# Nanobody substitutions against a Saprospira DUF7793 protein

Target, a DUF7793 domain-containing protein from Saprospira: MEKQLPWGKMYLQNGVFICDIAKGAHIDVAEMDIWADTAAEFSAGQPFTFVVNLSDMKSVSKEARRLKVYDDERLHIIAGAIQIKSVLSKMLANFFLQMNKIPSPIKIFNEREKALAWLANLEKDYKN

Starting nanobody, numbered sequentially along the chain: EVQLVESGGGLVQAGGSLRLSCVASGIDVSTNLLAWYRQPPGNERDWVATIWNGDTGYADSVKGRFTVSRDNAKNTLYLQMNSLEPEDTATYYCWDFSSDIWGQGTLVTVSS

Predicted complex (target, then binder):
Amino acid sequence: MEKQLPWGKMYLQNGVFICDIAKGAHIDVAEMDIWADTAAEFSAGQPFTFVVNLSDMKSVSKEARRLKVYDDERLHIIAGAIQIKSVLSKMLANFFLQMNKIPSPIKIFNEREKALAWLANLEKDYKN
Amino acid sequence: EVQLVESGGGLVQAGGSLRLSCVASGIDVSTNLLAWYRQPPGNERDWVATIWNGDTGYADSVKGRFTVSRDNAKNTLYLQMNSLEPEDTATYYCWDFSSDIWGQGTLVTVSS
């Protein structure tokens, strides 16, 4: 399963829902809504883990930073990993404050392999 | 239990310097995403600086004047503030992303 859009690519990798944001992308509520719809489709109503790679993102709007899509009743999030390269802006700093309002575990990584390992451990604990 | 304790605030004249400290327990300062925020009197809390994984970021209003750093042996985050201006007057807070814990704050007053 995969979906390619001008602002990013979404796919399943070993049961993990991955979103790679395109270089220079600006993320608004519409892009967040597409993410939520796609997560609901690819998870088929089952609990899931995810990665969102923000490393190359240009910006995220103030409205999208409120992360209302994580209140979507169709989504059963076990945990999420946020992949970034740098923490060099007010926009990202304020985005991270909003991420901590999500009730599921969220953690930041600079390497995909470490993010996937962390998610695998949390998924194992959830299913036991 | 995670705890962050700020210190080093006080009254300083414009052009002066202060170093703030944030002593952490229950987290590892060397690996966590940590930030300084400030709240000017009567205003909302605003971002100052972030440190994570060897990288640092600064608000435009403090670039070149403020430096965030850490001492891993003391599990302590620092904010070196140089060339202070009256507009820097605020309560300064440290914050840890992974725990979502704030310190109690330390007041910095810059007089003209």
């Amino acid at each position: 399963m995969e979906k390619q859009l001008p602002w990013g690519k979404m796919y399943l990798q070993n049961g993990v829902f991955i979103c790679d944001i395109a270089k220079g992308a600006h993320i608004d509520v519409a892009e967040m809504d597409i993410w939520a719809d796609t997560a609901a489709e690819f998870s088929a109503g089952q609990p899931f883990t995810f990665v969102v790679n923000l490393s190359d993102m240009k910006s995220v709007s103030k409205e999208a930073r409120r992360l209302k899509v994580y209140d979507d009743e169709r989504l059963h999030i076990i945990a999420g990993a946020i992949q970034i390269k740098s923490v060099l802006s007010k926009m990202l700093a304020n985005f991270f404050l909003q991420m901590n309002k999500i009730p599921s575990p969220i953690k930041i990584f600079n390497e995909r392999e470490k993010a996937l390992a962390w998610l695998a451990n949390l998924e194992k604990d959830y299913k036991n | 239990e995670v705890q962050l304790v700020e210190s080093g605030g006080g009254l300083v004249q414009a052009g002066g310097s202060l170093r703030l400290s944030c002593v952490a327990s229950g987290i590892d300062v060397s690996t966590n995403l940590l930030a300084w925020y400030r709240q000017p009197p009567g205003n909302e809390r605003d971002w100052v600086a972030t440190i994570w994984n060897g990288d640092t970021g600064y608000a435009d209003s403090v670039k070149g004047r403020f430096t965030v750093s850490r001492d891993n042996a003391k599990n302590t985050l620092y904010l070196q503030m140089n060339s202070l201006e009256p507009e820097d007057t605020a309560t300064y807070y440290c914050w840890d992303f992974s725990s979502d814990i704030w310190g109690q704050g330390t007041l910095v007053t810059v007089s003209s």

All structures and binding effects here are computed estimates, untested by experiment.

## The CDR2 and CDR3 contacts

Design 1. After Gly57→Glu/Phe97→Tyr/Asp100→Lys, does the starting nanobody bind more or less avidly?

Prediction: Far less avidly, with no reliable complex. In the starting design, CDR3 Phe97 nestles among target Phe96, Met99, Asn100 and Ile108, and its backbone hydrogen-bonds to Asn100. Binder Asp100 also meets Asn100, while CDR2 Gly57 grazes target Val87 and Leu88. No single substitution can be blamed.

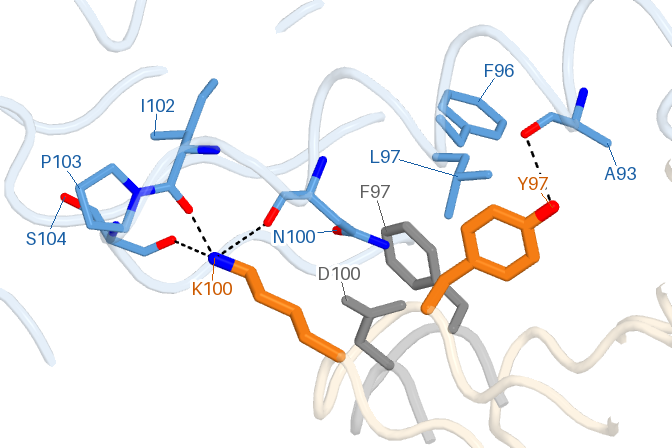
Phe97→Tyr and Asp100→Lys near target Phe96, Leu97 and Asn100, with old side chains gray, new ones orange and target residues blue. In every panel, a dashed line is a polar contact in that particular model; only those that persist from model to model count as bonds in the text.

Design 2. Comment on whether Asp55→Glu/Gly57→Leu favours or disfavours binding.

Prediction: It strongly disfavours binding, and the model cannot place the nanobody dependably. Both CDR2 positions originally only skim the target's Lys85–Leu88 stretch. Leucine may need room, or a backbone shape, that glycine does not.

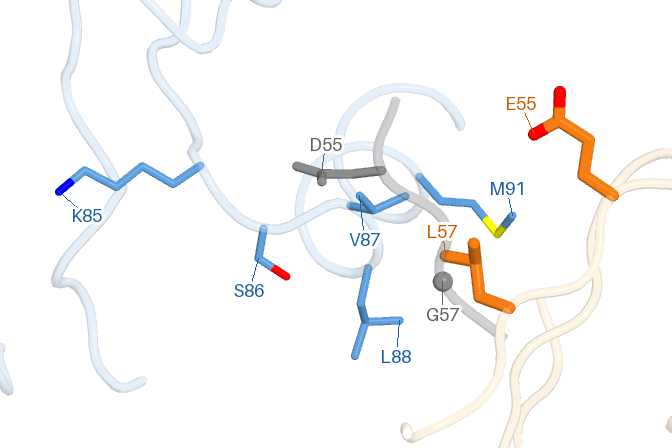
Gly57→Leu and Asp55→Glu beside target Lys85, Ser86, Val87 and Leu88.

Design 3. What is Asp55→Thr/Gly57→Thr likely to do to binding?

Prediction: Likely diminish it greatly, leaving the docking uncertain. Threonine branches close to the backbone, which could restrict CDR2 where it passes target Val87.

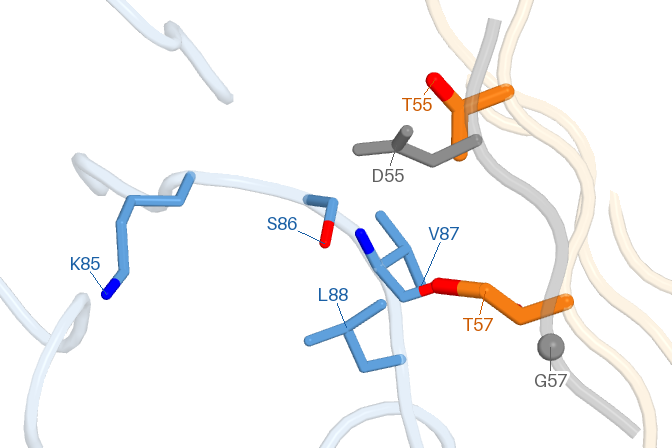
Gly57→Thr and Asp55→Thr beside target Lys85 through Leu88.

Design 4. Does Asp55→Glu/Phe97→Asp leave binding intact?

Prediction: No, it impairs binding severely, and no credible complex emerges. Binder position 55 keeps its charge, but 97 trades a ring for a carboxylate. Burying that charge against target Phe96, Met99 and Ile108 would plausibly be costly.

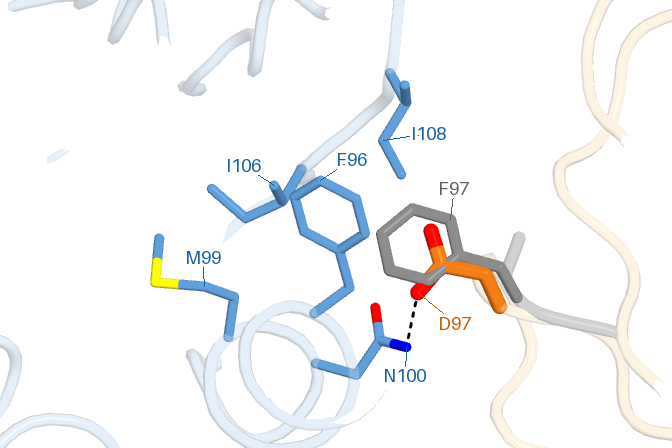
Phe97→Asp among target Phe96, Met99, Asn100 and Ile108.

Design 5. After Asp55→Tyr/Gly57→Tyr/Phe97→Lys, is binding more or less avid?

Prediction: Much less avid, without a settled arrangement. Lysine offers the opposite charge to the same largely nonpolar target patch, and two bulky rings enter CDR2. Either could be responsible, so the starting design remains the incumbent.

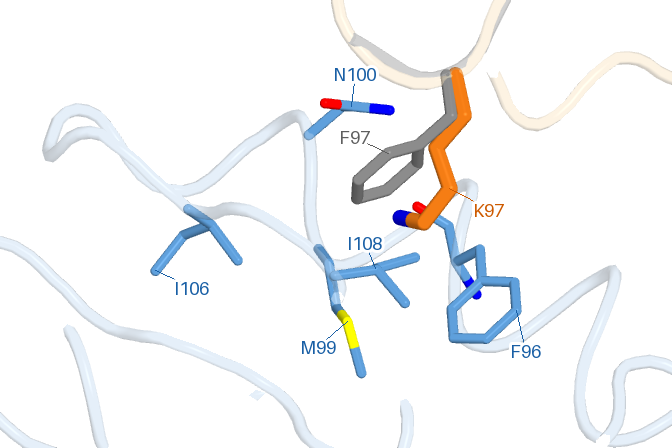
Phe97→Lys, laid onto the earlier design's pose, near target Phe96, Met99 and Ile108.

Design 6. Does Asp100→Gly favour or disfavour binding?

Prediction: It favours binding. The CDR3 aspartate rested against target Asn100, which glycine only brushes. Since direct contact shrinks, the gain may come from shedding a charge at the interface or freeing the loop's backbone. This design becomes the incumbent, and its Phe97 also reaches target Ile106.

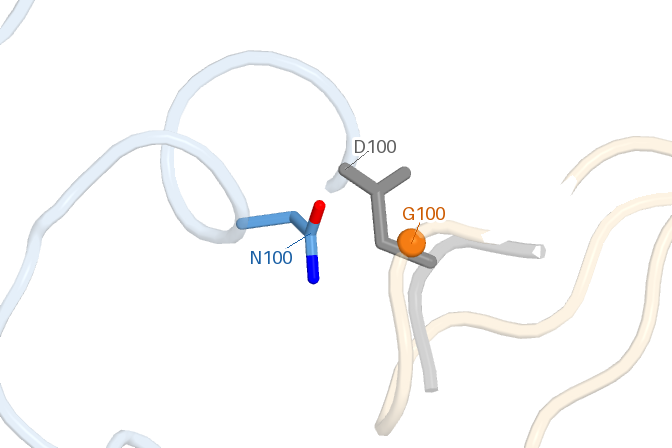
Asp100→Gly opposite target Asn100.

Design 7. What is Trp52→Tyr/Gly57→Gln/Phe97→Tyr likely to do to binding?

Prediction: Likely diminish it sharply, with no trustworthy placement. The incumbent's CDR2 Trp52 spans target Ile84, Ile108, Phe109 and Asn110, mostly strand residues. Tyrosine may cover less of that surface, though the other substitutions confound the comparison.

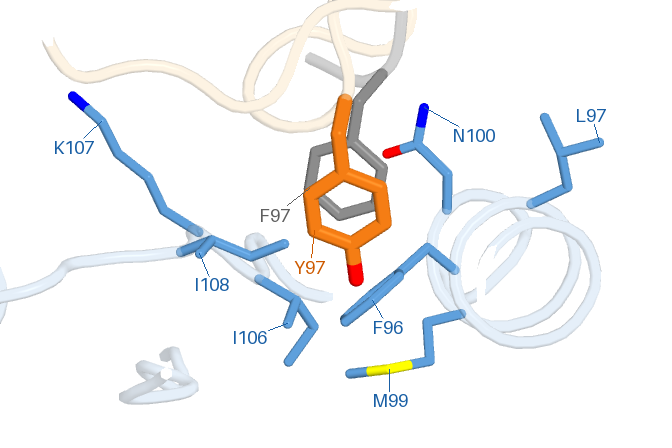
Phe97→Tyr among target Phe96, Met99, Asn100, Ile106 and Ile108.

## The target loop and neighbouring helical surface

Design 8. Does Asp55→Glu/Gly57→Ala leave binding intact?

Prediction: No, it impairs binding. Binder Glu55 lies against target Ser86 as aspartate did, and Ala57 presses on Val87 and Leu88, where glycine only grazed Leu88. Yet binder Phe97 loses its packing against target Asn100. Extra contact at CDR2 may shift the nanobody at CDR3's expense.

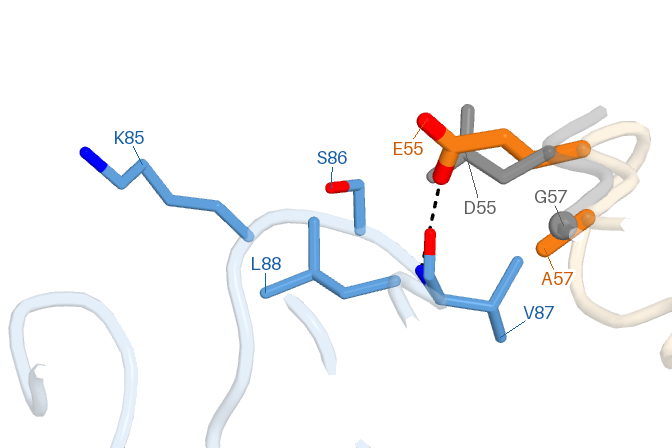
Asp55→Glu and Gly57→Ala beside target Ser86, Val87 and Leu88.

Design 9. After Thr50→Arg/Asp55→Asn, does the nanobody bind more or less avidly?

Prediction: Far less avidly, and its position becomes indeterminate. The incumbent's CDR2 Thr50 sits against target Leu88. A long, charged arginine seems a poor partner for that leucine, although the loss of binder Asp55's charge beside target Ser86 could also matter.

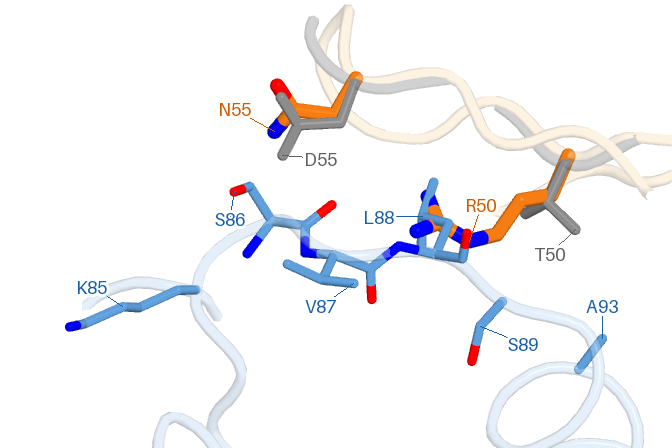
Thr50→Arg and Asp55→Asn, laid onto the earlier design's pose, near target Ser86, Leu88 and Ser89.

Design 10. Comment on whether Phe97→Tyr/Ser98→Val/Gly100→Ser favours or disfavours binding.

Prediction: It disfavours binding. Binder Tyr97 keeps most of phenylalanine's contacts but exchanges packing against target Ile106 for a hydrogen bond to its backbone. Binder Ser100 hydrogen-bonds to target Asn100, which Val98, like the serine before it, hardly reaches. Framework Tyr37 gains a hydrogen bond to target Asn94. These bonds may not repay the cost of stripping water from polar groups.

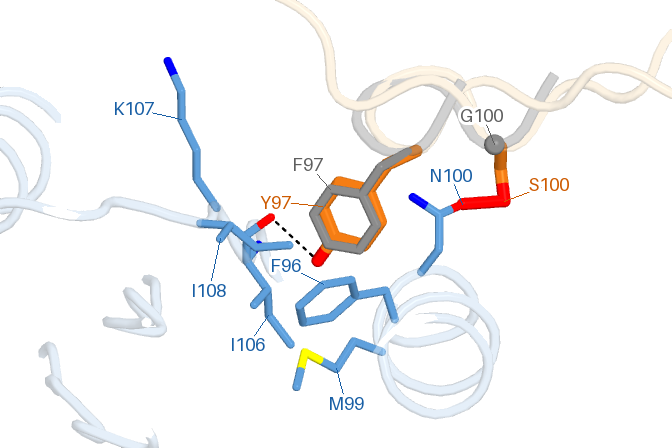
Phe97→Tyr and Gly100→Ser near target Phe96, Asn100 and Ile106.

Design 11. What is Thr50→Ser/Gly57→Val likely to do to binding?

Prediction: Likely diminish it greatly, with no convincing complex. Both binder positions face target Leu88. Serine removes a methyl group from an existing contact, while valine adds bulk where glycine may fit best.

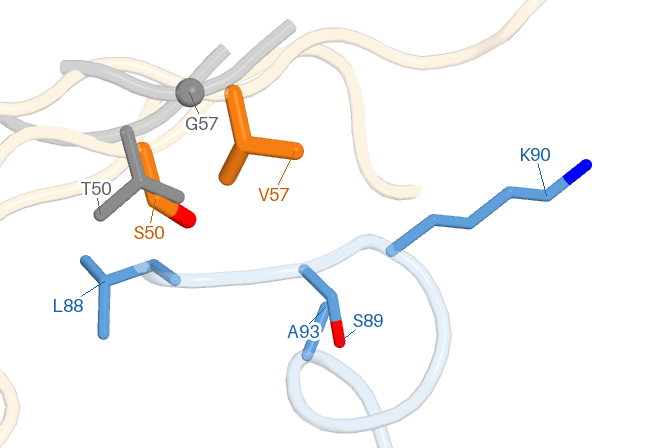
Gly57→Val and Thr50→Ser near target Leu88, Ser89 and Ala93.

Design 12. Does Leu33→Phe/Trp95→Tyr/Phe97→Arg leave binding intact?

Prediction: No, it impairs binding badly, and the docking is unresolved. The incumbent's CDR1 Leu33 and CDR3 Trp95 and Phe97 all converge on target Phe96 in a helix, with Trp95 also covering Leu97 and Asn100. Reshaping this cluster while adding a charge probably disrupts its fit.

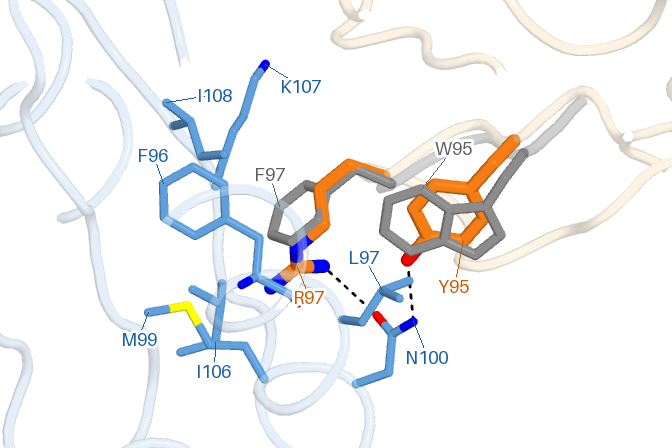
Phe97→Arg and Trp95→Tyr near target Phe96, Leu97 and Asn100.

Design 13. After Asp55→Glu/Gly100→Thr, is binding more or less avid?

Prediction: Less avid, it seems. Binder Glu55 preserves the contact with target Ser86. Binder Thr100 leans on target Asn100 more than glycine does, but Phe97's backbone hydrogen bond to that asparagine disappears. A side chain at binder position 100 may interfere with how CDR3 seats.

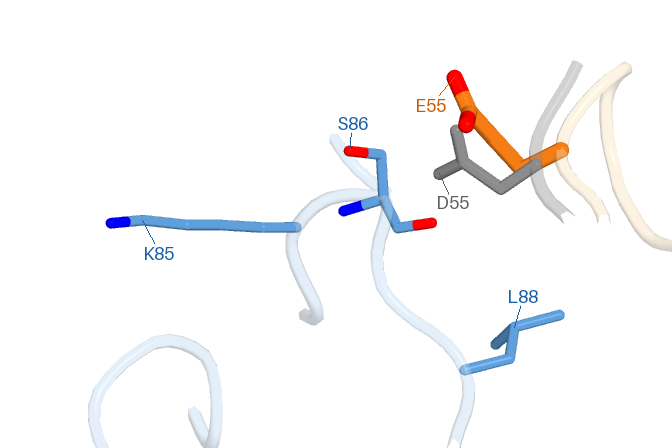
Asp55→Glu beside target Lys85, Ser86 and Leu88.

## The hydrophobic centre and its rim

Design 14. Does Trp52→Phe/Trp95→Val/Gly100→Glu favour or disfavour binding?

Prediction: It strongly disfavours binding, yielding no dependable model. Smaller residues replace the tryptophans covering target Ile108 and Phe96, and a negative charge returns opposite target Asn100. Lost hydrophobic coverage is one plausible cause.

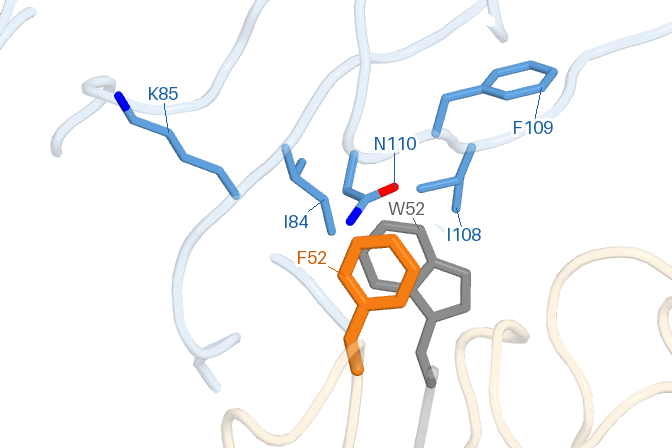
Trp52→Phe near target Ile84, Ile108, Phe109 and Asn110.

Design 15. What is Leu33→Ile/Thr56→Ser/Gly57→Asn likely to do to binding?

Prediction: Likely diminish it sharply, leaving the orientation in doubt. Isoleucine moves the branch point of a residue touching target Phe96, while binder positions 56 and 57 previously just skirted target Leu88. These modest contacts do not explain so large a loss, though Gly57 is again replaced.

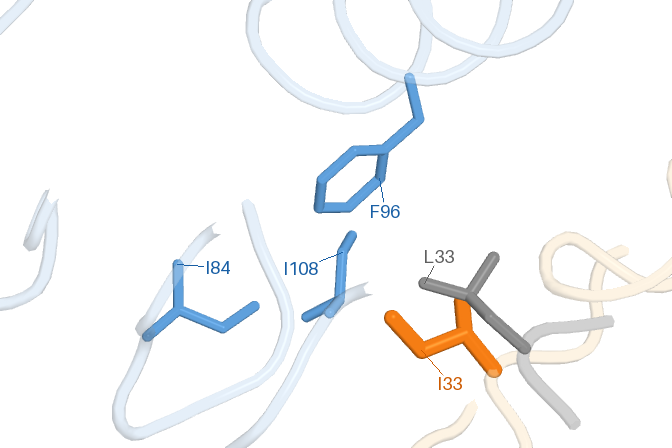
Leu33→Ile near target Ile84, Phe96 and Ile108.

Design 16. Does Asp28→Thr/Asp55→Met/Tyr58→Arg leave binding intact?

Prediction: Yes, and it improves it. Binder Met55 rests against both Lys85 and Ser86 in the target loop, where aspartate met only Ser86. CDR1 position 28 has no lasting contact before or after, and CDR2 Arg58 gives up tyrosine's faint touch on target Leu88. Methionine's flexible, uncharged chain may suit the loop, but its contribution is not isolated. All three substitutions join Gly100 in the new incumbent.

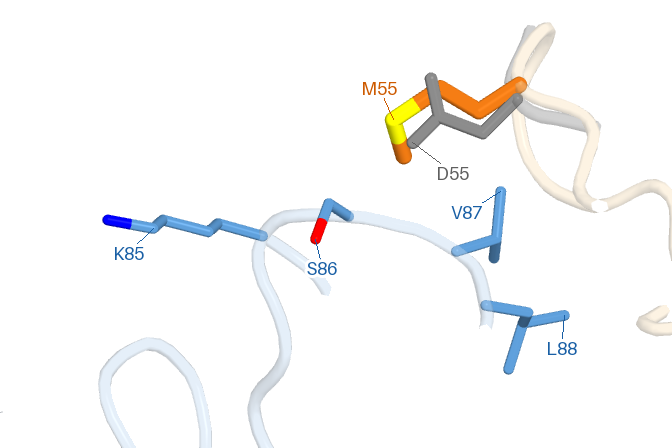
Asp55→Met beside target Lys85, Ser86 and Leu88.

Design 17. After Asn53→Glu/Thr56→Ile, does the nanobody bind more or less avidly?

Prediction: More avidly, it seems. CDR2 Glu53 only brushes target Asn110, as asparagine did, and Ile56 loses threonine's slight contact with target Val87. The contacts do not account for the gain. Both substitutions carry forward into the incumbent.

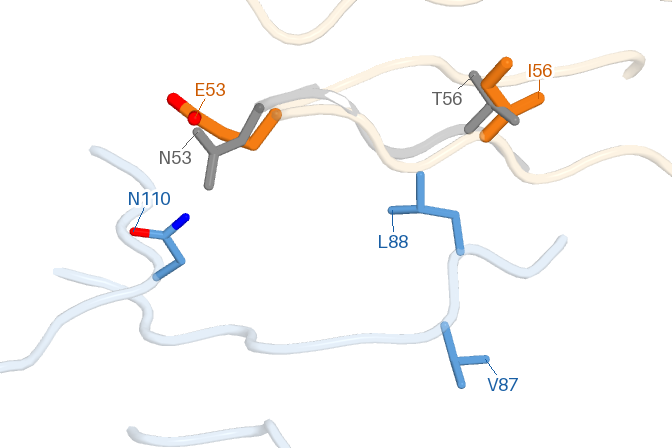
Asn53→Glu and Thr56→Ile near target Val87, Leu88 and Asn110.

Design 18. Comment on whether Trp95→Met/Phe97→Val/Ser99→Leu favours or disfavours binding.

Prediction: It heavily disfavours binding, and no reliable fit is found. Methionine and valine are hydrophobic, but probably cannot fill the space the two CDR3 rings occupy around target Phe96. Leucine also adds bulk where binder Ser99 scarcely met target Asn100.

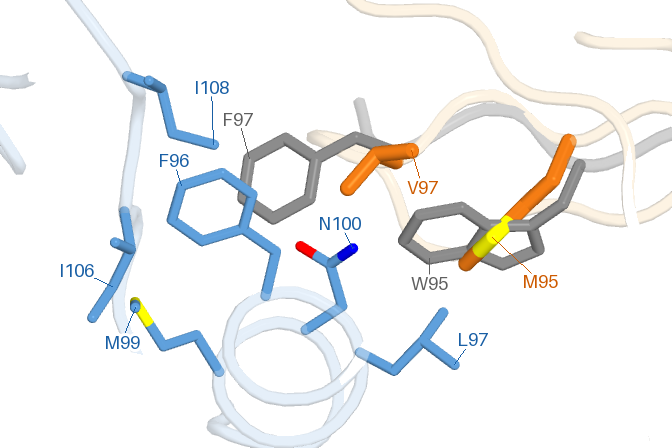
Phe97→Val and Trp95→Met near target Phe96, Leu97, Met99 and Ile108.

Design 19. What is Leu33→Tyr/Phe97→Leu likely to do to binding?

Prediction: Likely diminish it. Binder Tyr33 keeps target Phe96 and adds Ile108, and binder Trp52 gains target Leu88. However, binder Leu97 gives up packing against target Met99, Asn100 and Ile106, although its backbone hydrogen bond survives. Framework Tyr37 also loses its bond to target Asn94. The new contacts apparently fail to compensate.

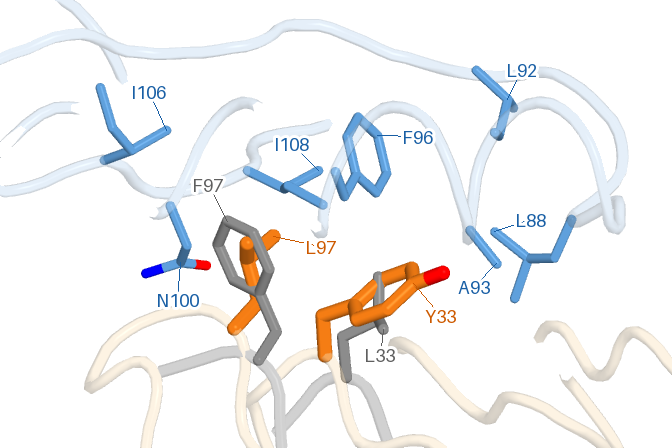
Phe97→Leu and Leu33→Tyr near target Phe96, Asn100, Ile106 and Ile108.

## What the target asks of a binder

Design 17 is best overall, carrying Asp28→Thr/Asn53→Glu/Asp55→Met/Thr56→Ile/Tyr58→Arg/Asp100→Gly. It is predicted to bind far better than the start, with a confidently modelled interface.

Its sequence: EVQLVESGGGLVQAGGSLRLSCVASGITVSTNLLAWYRQPPGNERDWVATIWEGMIGRADSVKGRFTVSRDNAKNTLYLQMNSLEPEDTATYYCWDFSSGIWGQGTLVTVSS

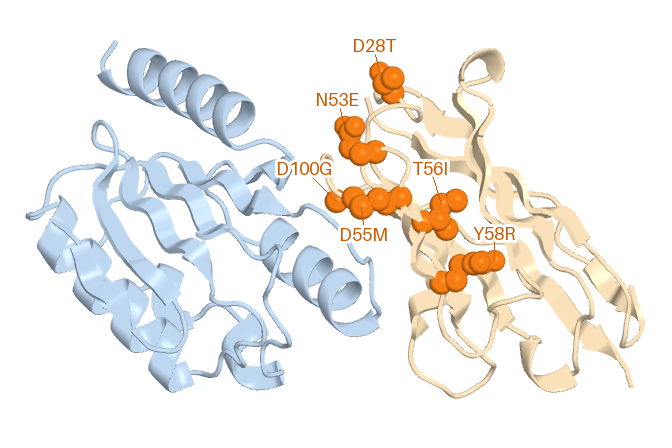
The whole final complex, with the target pale blue, the binder pale orange and side chains that differ from the start as orange spheres.

The predictions favour a hydrophobic, aromatic centre. Binder Leu33, Trp95 and Phe97 surround target Phe96, with Phe97 reaching Ile106 and Ile108 and hydrogen-bonding through its backbone to Asn100. Binder Trp52 covers target Ile84, Ile108 and Phe109.

The framework, never varied here, completes the modelled interface. Its Asp46 forms a salt bridge with target Lys90, and Trp47 lies against Ser89, Lys90 and Ala93. Its Tyr37 hydrogen-bonds to target Asn94 and the Ala93 backbone, and joins Trp102 against target Leu97.

At the rim, the predictions favour glycine at binder position 100, the only substitution tested alone. They also support keeping Gly57 and Thr50, with flexible, nonpolar Met55 joining Thr50 against target Leu88 in the final model.

They argue against charge at binder position 97, smaller residues in place of the central aromatics, and any side chain at 57, although each was tried only alongside other substitutions. Added contacts at the rim appear to be a poor trade when they loosen Phe97's hold on the target.